# Side chains at a minibinder's interface with a FecR domain protein

The target is a FecR protein domain-containing protein from Hyphomicrobiales, and the sequence may represent just one domain.

Target sequence: MPMRILTLMPAFAWFLAIAPSAAMAQQVNGCVQSELTNPARVVYTCEGGLVLEAEAAAAFDIGSGSQGRPQSAELSGKGVLVEVEPGSGPFQILTPQAIAAVRGTVYAVDVEDAVTSVFVVRGEVGVSRPNGSEAVALAPGEGVTVTTGEPLVVKRWPQEKVDRLLARFAR

Starting binder, a helical minibinder of 85 residues: DDDDDDDDEFERIRRRLQQALIRLYFQNPDEETFKRQLRRALGDNSSGLFEEFLELYRFIQNNDEDISFRDLMRIFRELMRELRQ

The predicted pose of the binder on its target:
């Protein structure tokens, strides 16, 4: 009678629910843009199993001039949820305070008041400063808050903090 | 001020090398960028260790989907243990 097995099934349903028919088939660097509500979000569905889900108010720019799919995006305000298919290649989010780079990962990045927070849902994330000094690795359930001039400290986030962050993306 | 200072230096080098390997695995830097990170970590003191880590870079480039981060850290720990003797 293990009732906890059922919690793994809903994650796959999210991908199916996010695949709406885009009213405008406008590609930005190999991604099709669509919009969701409750909360308002912009979803970029890209080739190679890359999905970027940005808050509607986010200051978020996908890298320019790339072939195939993007390998990076810039976030300077609010949050993004990133899903990278295992085996699809590297991806990174650049913020004013940090680089959050991944392989085959589900993770969230948030920028507020010159602070970058990174949290890992699945996979592993490498977080470093923009100049490449200091680097830490995050495992699932771990996060880091990056402030200029403060050490990078990896912590397991309490569930309430995780829930508040992920609710911004309807998770 | 004798053996403790050497242990502190070793741990400083080990931490810097670990950070370079984290960047290697997740950010896939080009070879010149990785060489600069190695030189900063080693302070140009050990040509043998520099070459071993450069060979590890090239190995990862040829097998990038075959090695896990855990395996990379195991190899790193083995290299650092051998260096300490």
């Amino acid at each position: 009678m293990p009732m906890r097995i059922l919690t793994l099934m809903p994650a796959f349903a999210w991908f199916l629910a996010i695949a709406p028919s885009a009213a405008m088939a406008q590609q930005v660097n190999g991604c099709v843009q669509s919009e969701l509500t409750n909360p308002a979000r912009v979803v970029y569905t890209c080739e190679g199993g890359l999905v970027l889900e940005a808050e509607a108010a986010a200051a978020f720019d996908i890298g320019s001039g790339s072939q195939g799919r993007p390998q990076s995006a810039e976030l300077s305000g609010k949050g993004v949820l990133v899903e990278v298919e295992p085996g699809s290649g590297p991806f990174q989010i650049l913020t004013p305070q940090a680089i959050a780079a991944v392989r085959g990962t589900v993770y969230a990045v948030d920028v507020e008041d010159a602070v970058t927070s990174v949290f890992v849902v699945r996979g592993e994330v490498g977080v470093s400063r923009p100049n490449g000094s200091e680097a830490v690795a995050l495992a699932p359930g771990e996060g880091v808050t990056v402030t200029t001039g403060e050490p990078l400290v990896v912590k397991r986030w309490p569930q309430e903090k995780v829930d508040r962050l992920l609710a911004r993306f309807a998770r | 001020d004798d053996d403790d200072d050497d242990d502190d230096e070793f741990e400083r080098i080990r931490r810097r090398l670990q950070q370079a390997l984290i960047r290697l695995y997740f950010q896939n830097p080009d070879e010149e960028t990785f060489k600069r990170q190695l030189r900063r970590a080693l302070g140009d003191n050990s040509s043998g260790l520099f070459e071993e880590f450069l060979e590890l870079y090239r190995f990862i480039q040829n097998n990038d989907e075959d090695i896990s981060f855990r395996d990379l850290m195991r190899i790193f720990r083995e290299l650092m243990r051998e260096l300490r003797q």

The site combines target strand residues (Q92, I99, A101, V102, V125, G126, S128 and A135 to A137) with loop residues (G87 to P90, R103, E124 and G132 to E134). Binder helix 1 lies against it through Q19, I22, R23, Y25, F26 and Q27, joined by D64 from helix 3 and F69 from helix 4.

Every structure here, and every effect of a sequence change, is computed rather than measured. Each mutant is compared with the baseline, the best design so far. All substitutions are in the binder.

## I22K

Problem: What happens when I22K puts a positive charge on helix 1?

Solution: It is expected to reduce affinity, so the baseline stays. I22 rests against target A135 and V136, whereas the mutant cannot be placed reliably. These nonpolar neighbors probably suit isoleucine better than a charged lysine.

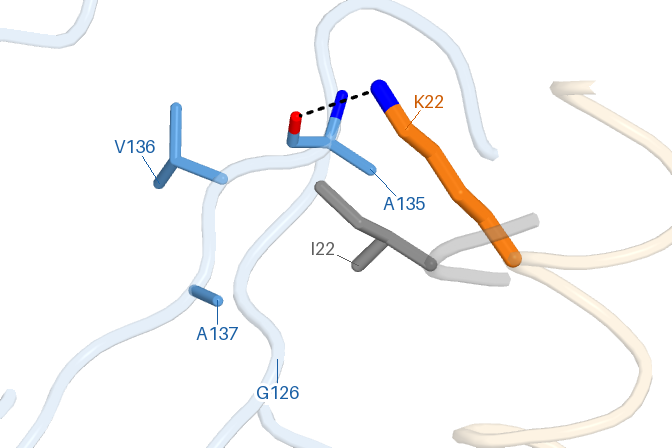
I22K near target A135 and V136, with the old side chain gray, the new one orange and target residues blue. Dashes in these pictures mark polar contacts in a single prediction; the description keeps to bonds found in a majority of the models.

## Q27K

Problem: How does Q27K, further along helix 1, compare?

Solution: Predicted affinity falls, and Q27 is retained. The glutamine hydrogen-bonds to target S128, while the lysine mutant has no dependable binding geometry. An amide can both donate and accept hydrogen bonds. Lysine only donates, and its charge may be unwelcome here.

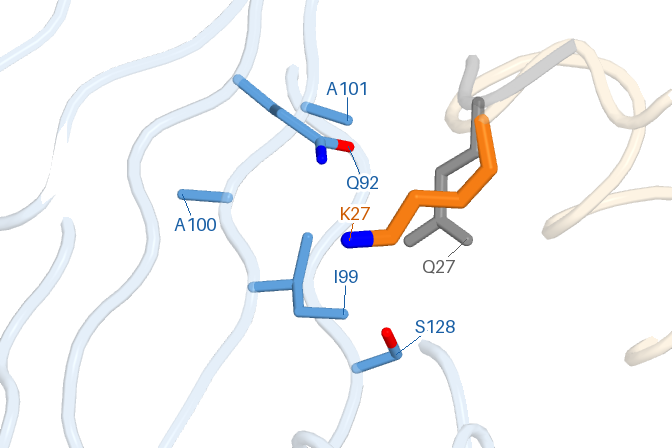
Q27K laid onto the baseline's pose, near target Q92, I99, A101 and S128.

## F26L+Q27M

Problem: What does F26L+Q27M do with two aliphatic side chains in helix 1?

Solution: The pair is expected to reduce affinity and is dropped. In the baseline, F26 covers target A101, V102 and E124 to G126, and Q27 bonds to S128. The mutant's placement is uncertain. It lacks both the ring and the amide, and this comparison cannot divide the blame.

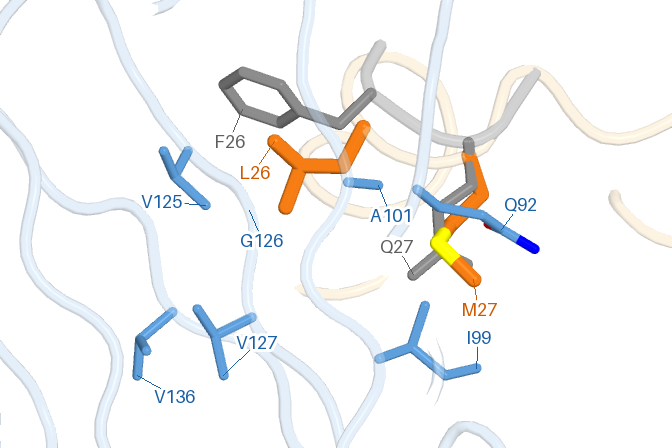
F26L+Q27M superposed on the baseline's pose, near target I99, A101, V125 and G126.

## F26Y

Problem: F26Y adds a hydroxyl to the ring. What follows?

Solution: Lower affinity is expected, and the baseline is unchanged. F26's fit against the target patch around A101 and G126 gives way to an unreliable pose. The hydroxyl may crowd the site or be costly to remove from water.

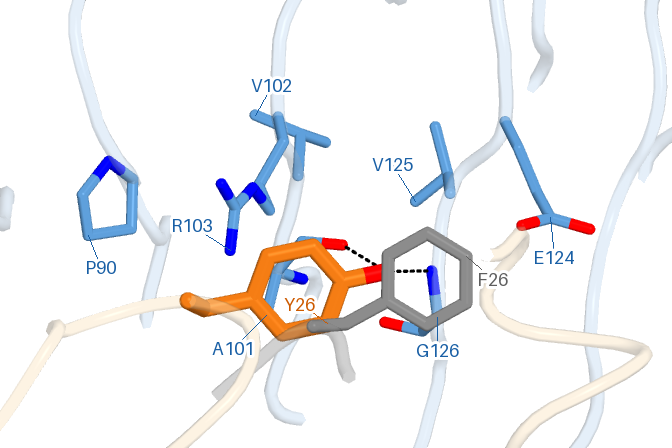
F26Y beside target A101, V102, R103 and E124 to G126.

## F26L

Problem: What is the effect of F26L alone?

Solution: It is expected to reduce affinity, so F26 stays. Even with Q27 intact, no trustworthy pose emerges. Leucine is hydrophobic, but its branched shape probably covers the target surface at A101 and G126 less well than a flat ring.

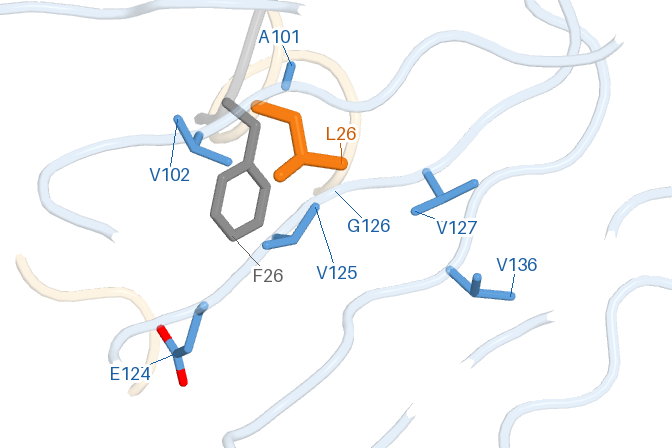
F26L overlaid on the baseline's pose, with target A101, V102 and E124 to G126.

## D64G

Problem: How does the binder fare when D64G removes an acidic side chain from helix 3?

Solution: This substitution is expected to enhance affinity, and the mutant becomes the baseline. D64 forms a salt bridge with target R103, which G64 only grazes. Meanwhile, binder E65 gains contact with target G87. Removing the aspartate may let the neighboring acid settle against the target loops, although the contacts do not establish the cause.

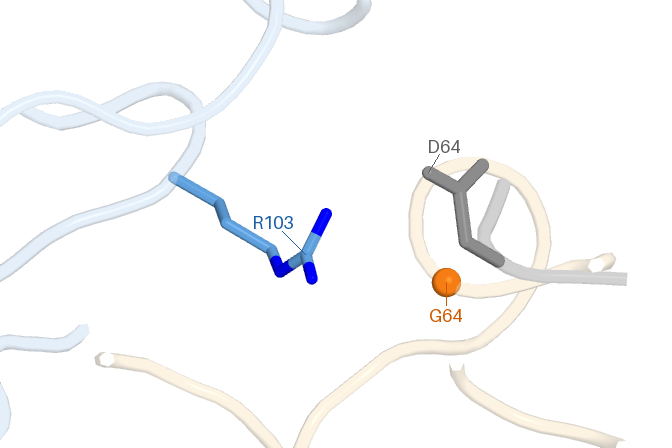
D64G beside target R103.

## F26L with G64 in place

Problem: What does F26L do on the new baseline?

Solution: It is expected to reduce affinity sharply and is discarded. The ring's packing around target A101 and G126 is replaced by no well-defined arrangement. The change in helix 3 apparently cannot compensate for it.

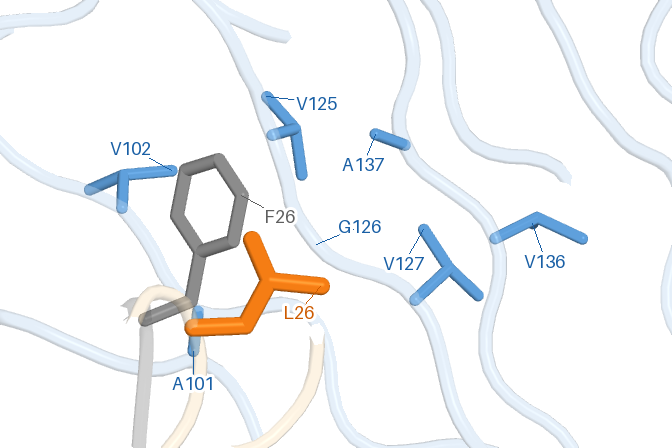
F26L laid onto the baseline's pose, near target A101, V102, V125 and G126.

## Q19T+E65D

Problem: Q19T+E65D shortens one side chain in helix 1 and another in helix 3. What is the result?

Solution: The pair is expected to enhance affinity greatly, and both substitutions are carried forward. Q19 leans on target A135, while T19 contacts E134 as well and hydrogen-bonds to the A135 backbone. D65 keeps what E65 has in the baseline: packing against target G87 and a salt bridge with R103. Binder R23 loses its hydrogen bond to the target G132 backbone.

Shorter side chains give up less freedom on binding, which could help at either position. Since the two change together, neither can be given the credit.

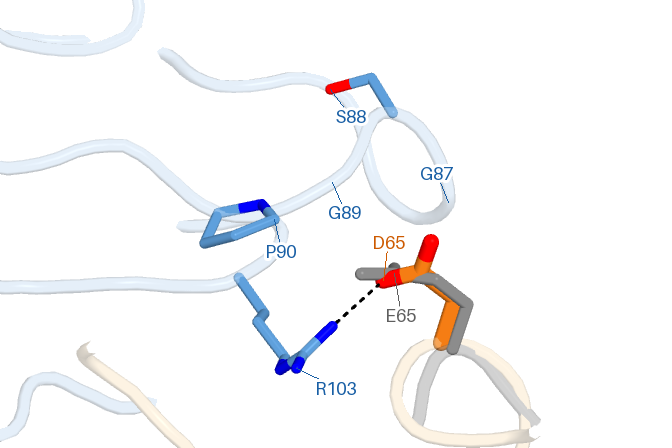
E65D beside target G87 to P90 and R103.

## Q27F

Problem: What comes of placing another aromatic ring on helix 1 with Q27F?

Solution: Affinity is expected to decline, so Q27 remains. In this baseline it touches target I99 and hydrogen-bonds to S128. F27 spreads over I99, A101, G126 and S128 but cannot make that bond. Together with Q27K, this suggests that a neutral polar group matters more here than broader contact.

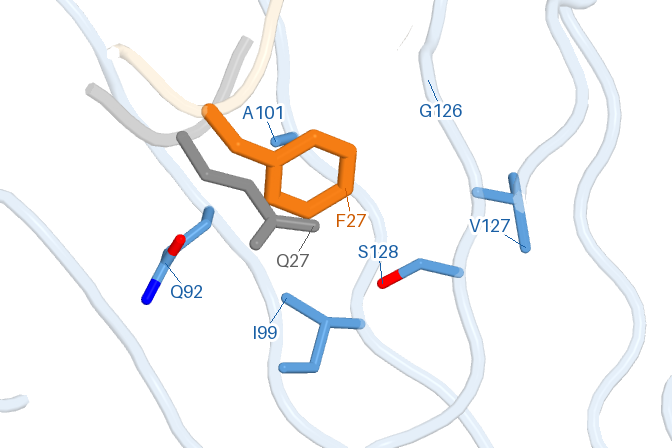
Q27F among target I99, A101, G126 and S128.

## D66R

Problem: Does reversing a charge in helix 3 with D66R matter?

Solution: Predicted affinity is essentially unchanged, and the baseline stands. Neither side chain makes lasting contact with the target, which probably explains the indifference.

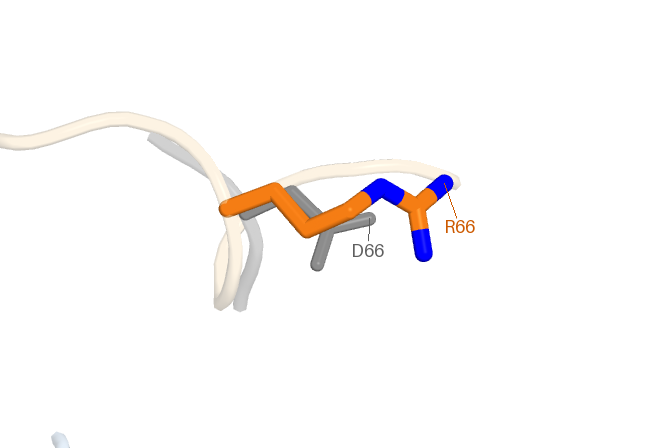
D66R, with no target residue close enough to be drawn.

## R23I

Problem: R23I trades a long, charged side chain on helix 1 for a compact, nonpolar one. How does it fare?

Solution: It is expected to enhance affinity and joins the baseline. R23, no longer hydrogen-bonded to target G132, merely rests against it. I23 keeps that contact and adds S128. A branched hydrocarbon plausibly fits these small residues more snugly, without holding an unpaired charge at the interface.

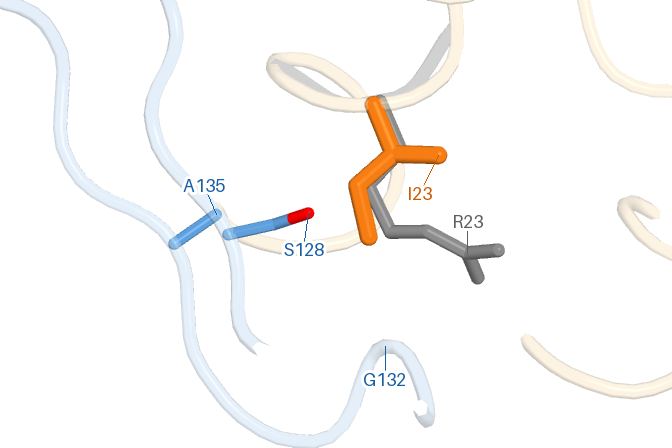
R23I near target S128, G132 and A135.

## F26L+F69A

Problem: What happens when F26L+F69A removes rings from helices 1 and 4?

Solution: A large loss of affinity is expected, and neither substitution is kept. In the baseline, F26 occupies its usual patch and F69 lies against target A137, but the mutant's position cannot be determined with confidence. F26L alone causes a large predicted loss on an earlier baseline, so the cost of F69A is unknown.

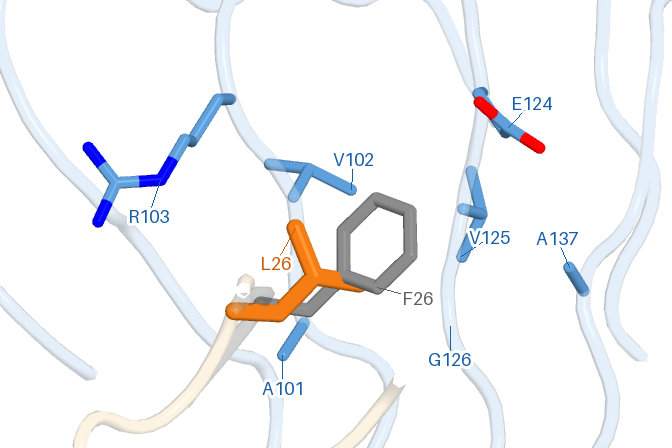
F26L near target A101 to R103, E124 to G126 and A137.

## Q37R

Problem: What is the effect of Q37R in helix 2?

Solution: Affinity is expected to hold about steady, and Q37 stays. Its hydrogen bond to the target G132 backbone gives way to glancing contact between R37 and target N131 and G132. This peripheral bond seems to add little, perhaps because water can replace it.

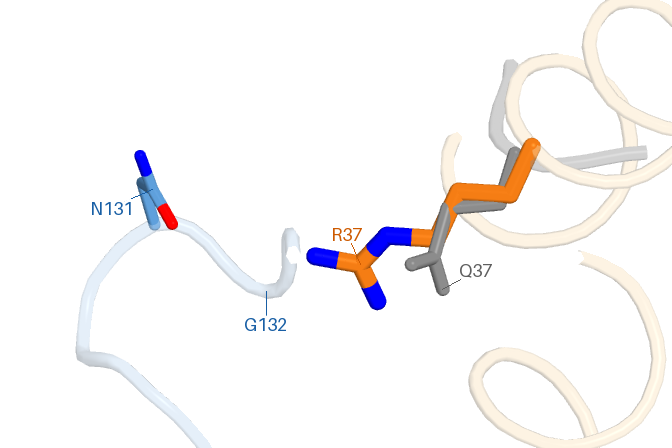
Q37R beside target N131 and G132.

## N28G

Problem: How does N28G, in the loop after helix 1, affect the design?

Solution: No appreciable change in affinity is predicted, so the baseline is kept. N28 only brushes target P90 and R103, and G28 has no persistent contact. There seems to be little to lose.

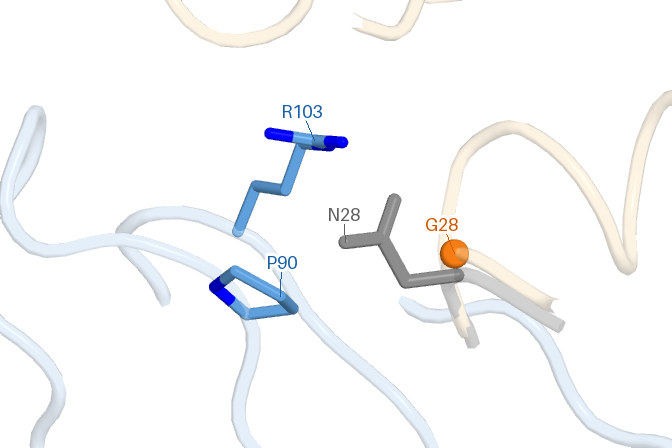
N28G near target P90 and R103.

## F26L with T19, I23, G64 and D65 in place

Problem: How does F26L alone behave in this setting?

Solution: It is expected to reduce affinity severely and is set aside. Without the ring over target A101 and G126, the binder again finds no convincing pose. The accumulated substitutions appear to depend on that anchor.

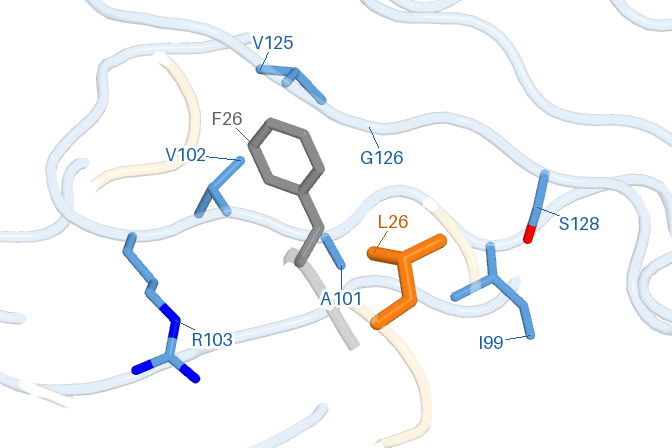
F26L near target I99, A101, V102, V125 and G126.

## F26Y with T19, I23, G64 and D65 in place

Problem: And what of F26Y on the same baseline?

Solution: It is expected to reduce affinity, leaving F26 in place. This time the pose is defined: Y26 keeps the packing against target A101, V102 and E124 to G126, and adds a hydrogen bond to E124. The contacts alone do not explain the loss. Possibly the new bond fails to repay the cost of stripping water from the hydroxyl.

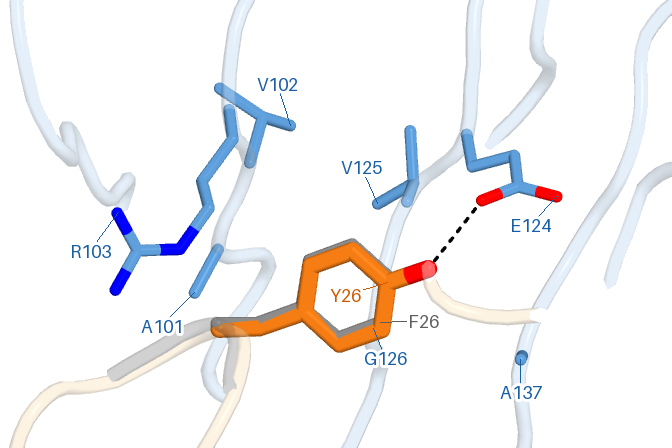
F26Y with target A101, V102, R103 and E124 to G126.

## G64M

Problem: What happens when G64M restores a side chain at this helix 3 position?

Solution: Expected affinity stays about level, and G64 is retained. Where glycine hardly reaches target R103, M64 lies against it and hydrogen-bonds to it through its own backbone. Binder T19 regains its bond to the target A135 backbone, which had lapsed in the baseline, but D65 loses both its G87 contact and its R103 salt bridge.

These changes may cancel. Since methionine does about as well as glycine, the benefit of D64G probably comes from removing aspartate rather than from glycine's size or flexibility.

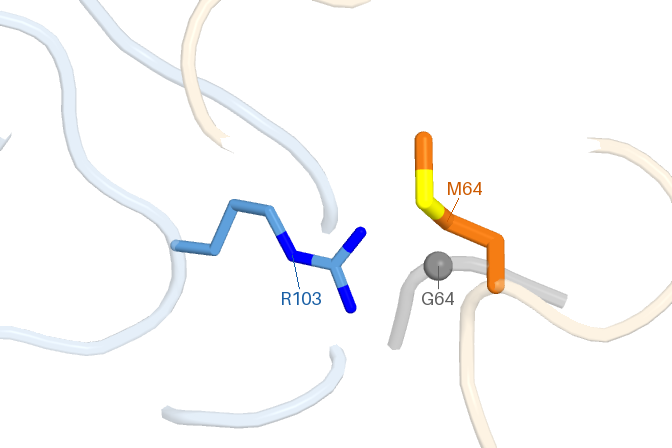
G64M beside target R103.

## F26V

Problem: What does the small, branched side chain of F26V do?

Solution: It is expected to reduce affinity substantially and is not adopted. V26 still touches target A101 and G126 but exchanges V102, E124 and V125 for I99 and S128.

The surrounding interface shifts too. Binder Q27 gains hydrogen bonds to the backbone of target R129 and P130, and Y25 bonds to R103's backbone instead of engaging R103 through its own. Binder I23 leaves S128, and Q37 loses its bond to G132. Valine seems too small to hold helix 1 in position.

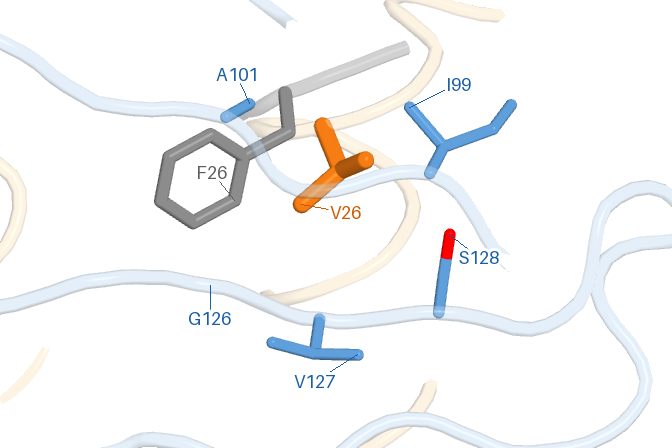
F26V with the old binder laid onto the new pose, near target I99, A101, G126 and S128.

## The resulting design

The best design overall carries Q19T+R23I+D64G+E65D. It is expected to enhance affinity greatly over the start, and its interface is predicted with confidence.

Final sequence: DDDDDDDDEFERIRRRLQTALIILYFQNPDEETFKRQLRRALGDNSSGLFEEFLELYRFIQNNGDDISFRDLMRIFRELMRELRQ

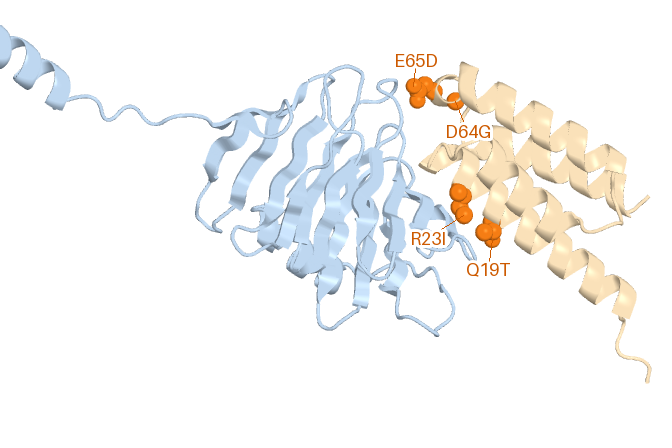
The whole final complex, with the target pale blue, the binder pale orange and side chains that differ from the start as orange spheres.

## What this target wants from a binder

Above all, the predictions favor phenylalanine at binder position 26, over target A101, V102 and E124 to G126. Around it they favor nonpolar I22 against A135 and V136, compact I23 against S128 and G132, and glutamine at 27, hydrogen-bonded to S128 and touching I99 and A101. Binder Y25 engages target R103 and F69 rests on A137, though neither is tested alone.

At the edges, they favor short T19 beside target E134 together with acidic D65, which in the final model contacts G87, hydrogen-bonds to the G89 backbone and pairs with R103. Position 64 does better with glycine than aspartate and also accepts methionine. Positions 28, 37 and 66 tolerate the substitutions tried.

The predictions argue against lysine at 22 or 27, phenylalanine at 27, and leucine, valine or tyrosine at 26. They favor a close fit around the central ring, and an extra hydrogen bond or salt bridge is no guarantee of higher predicted affinity.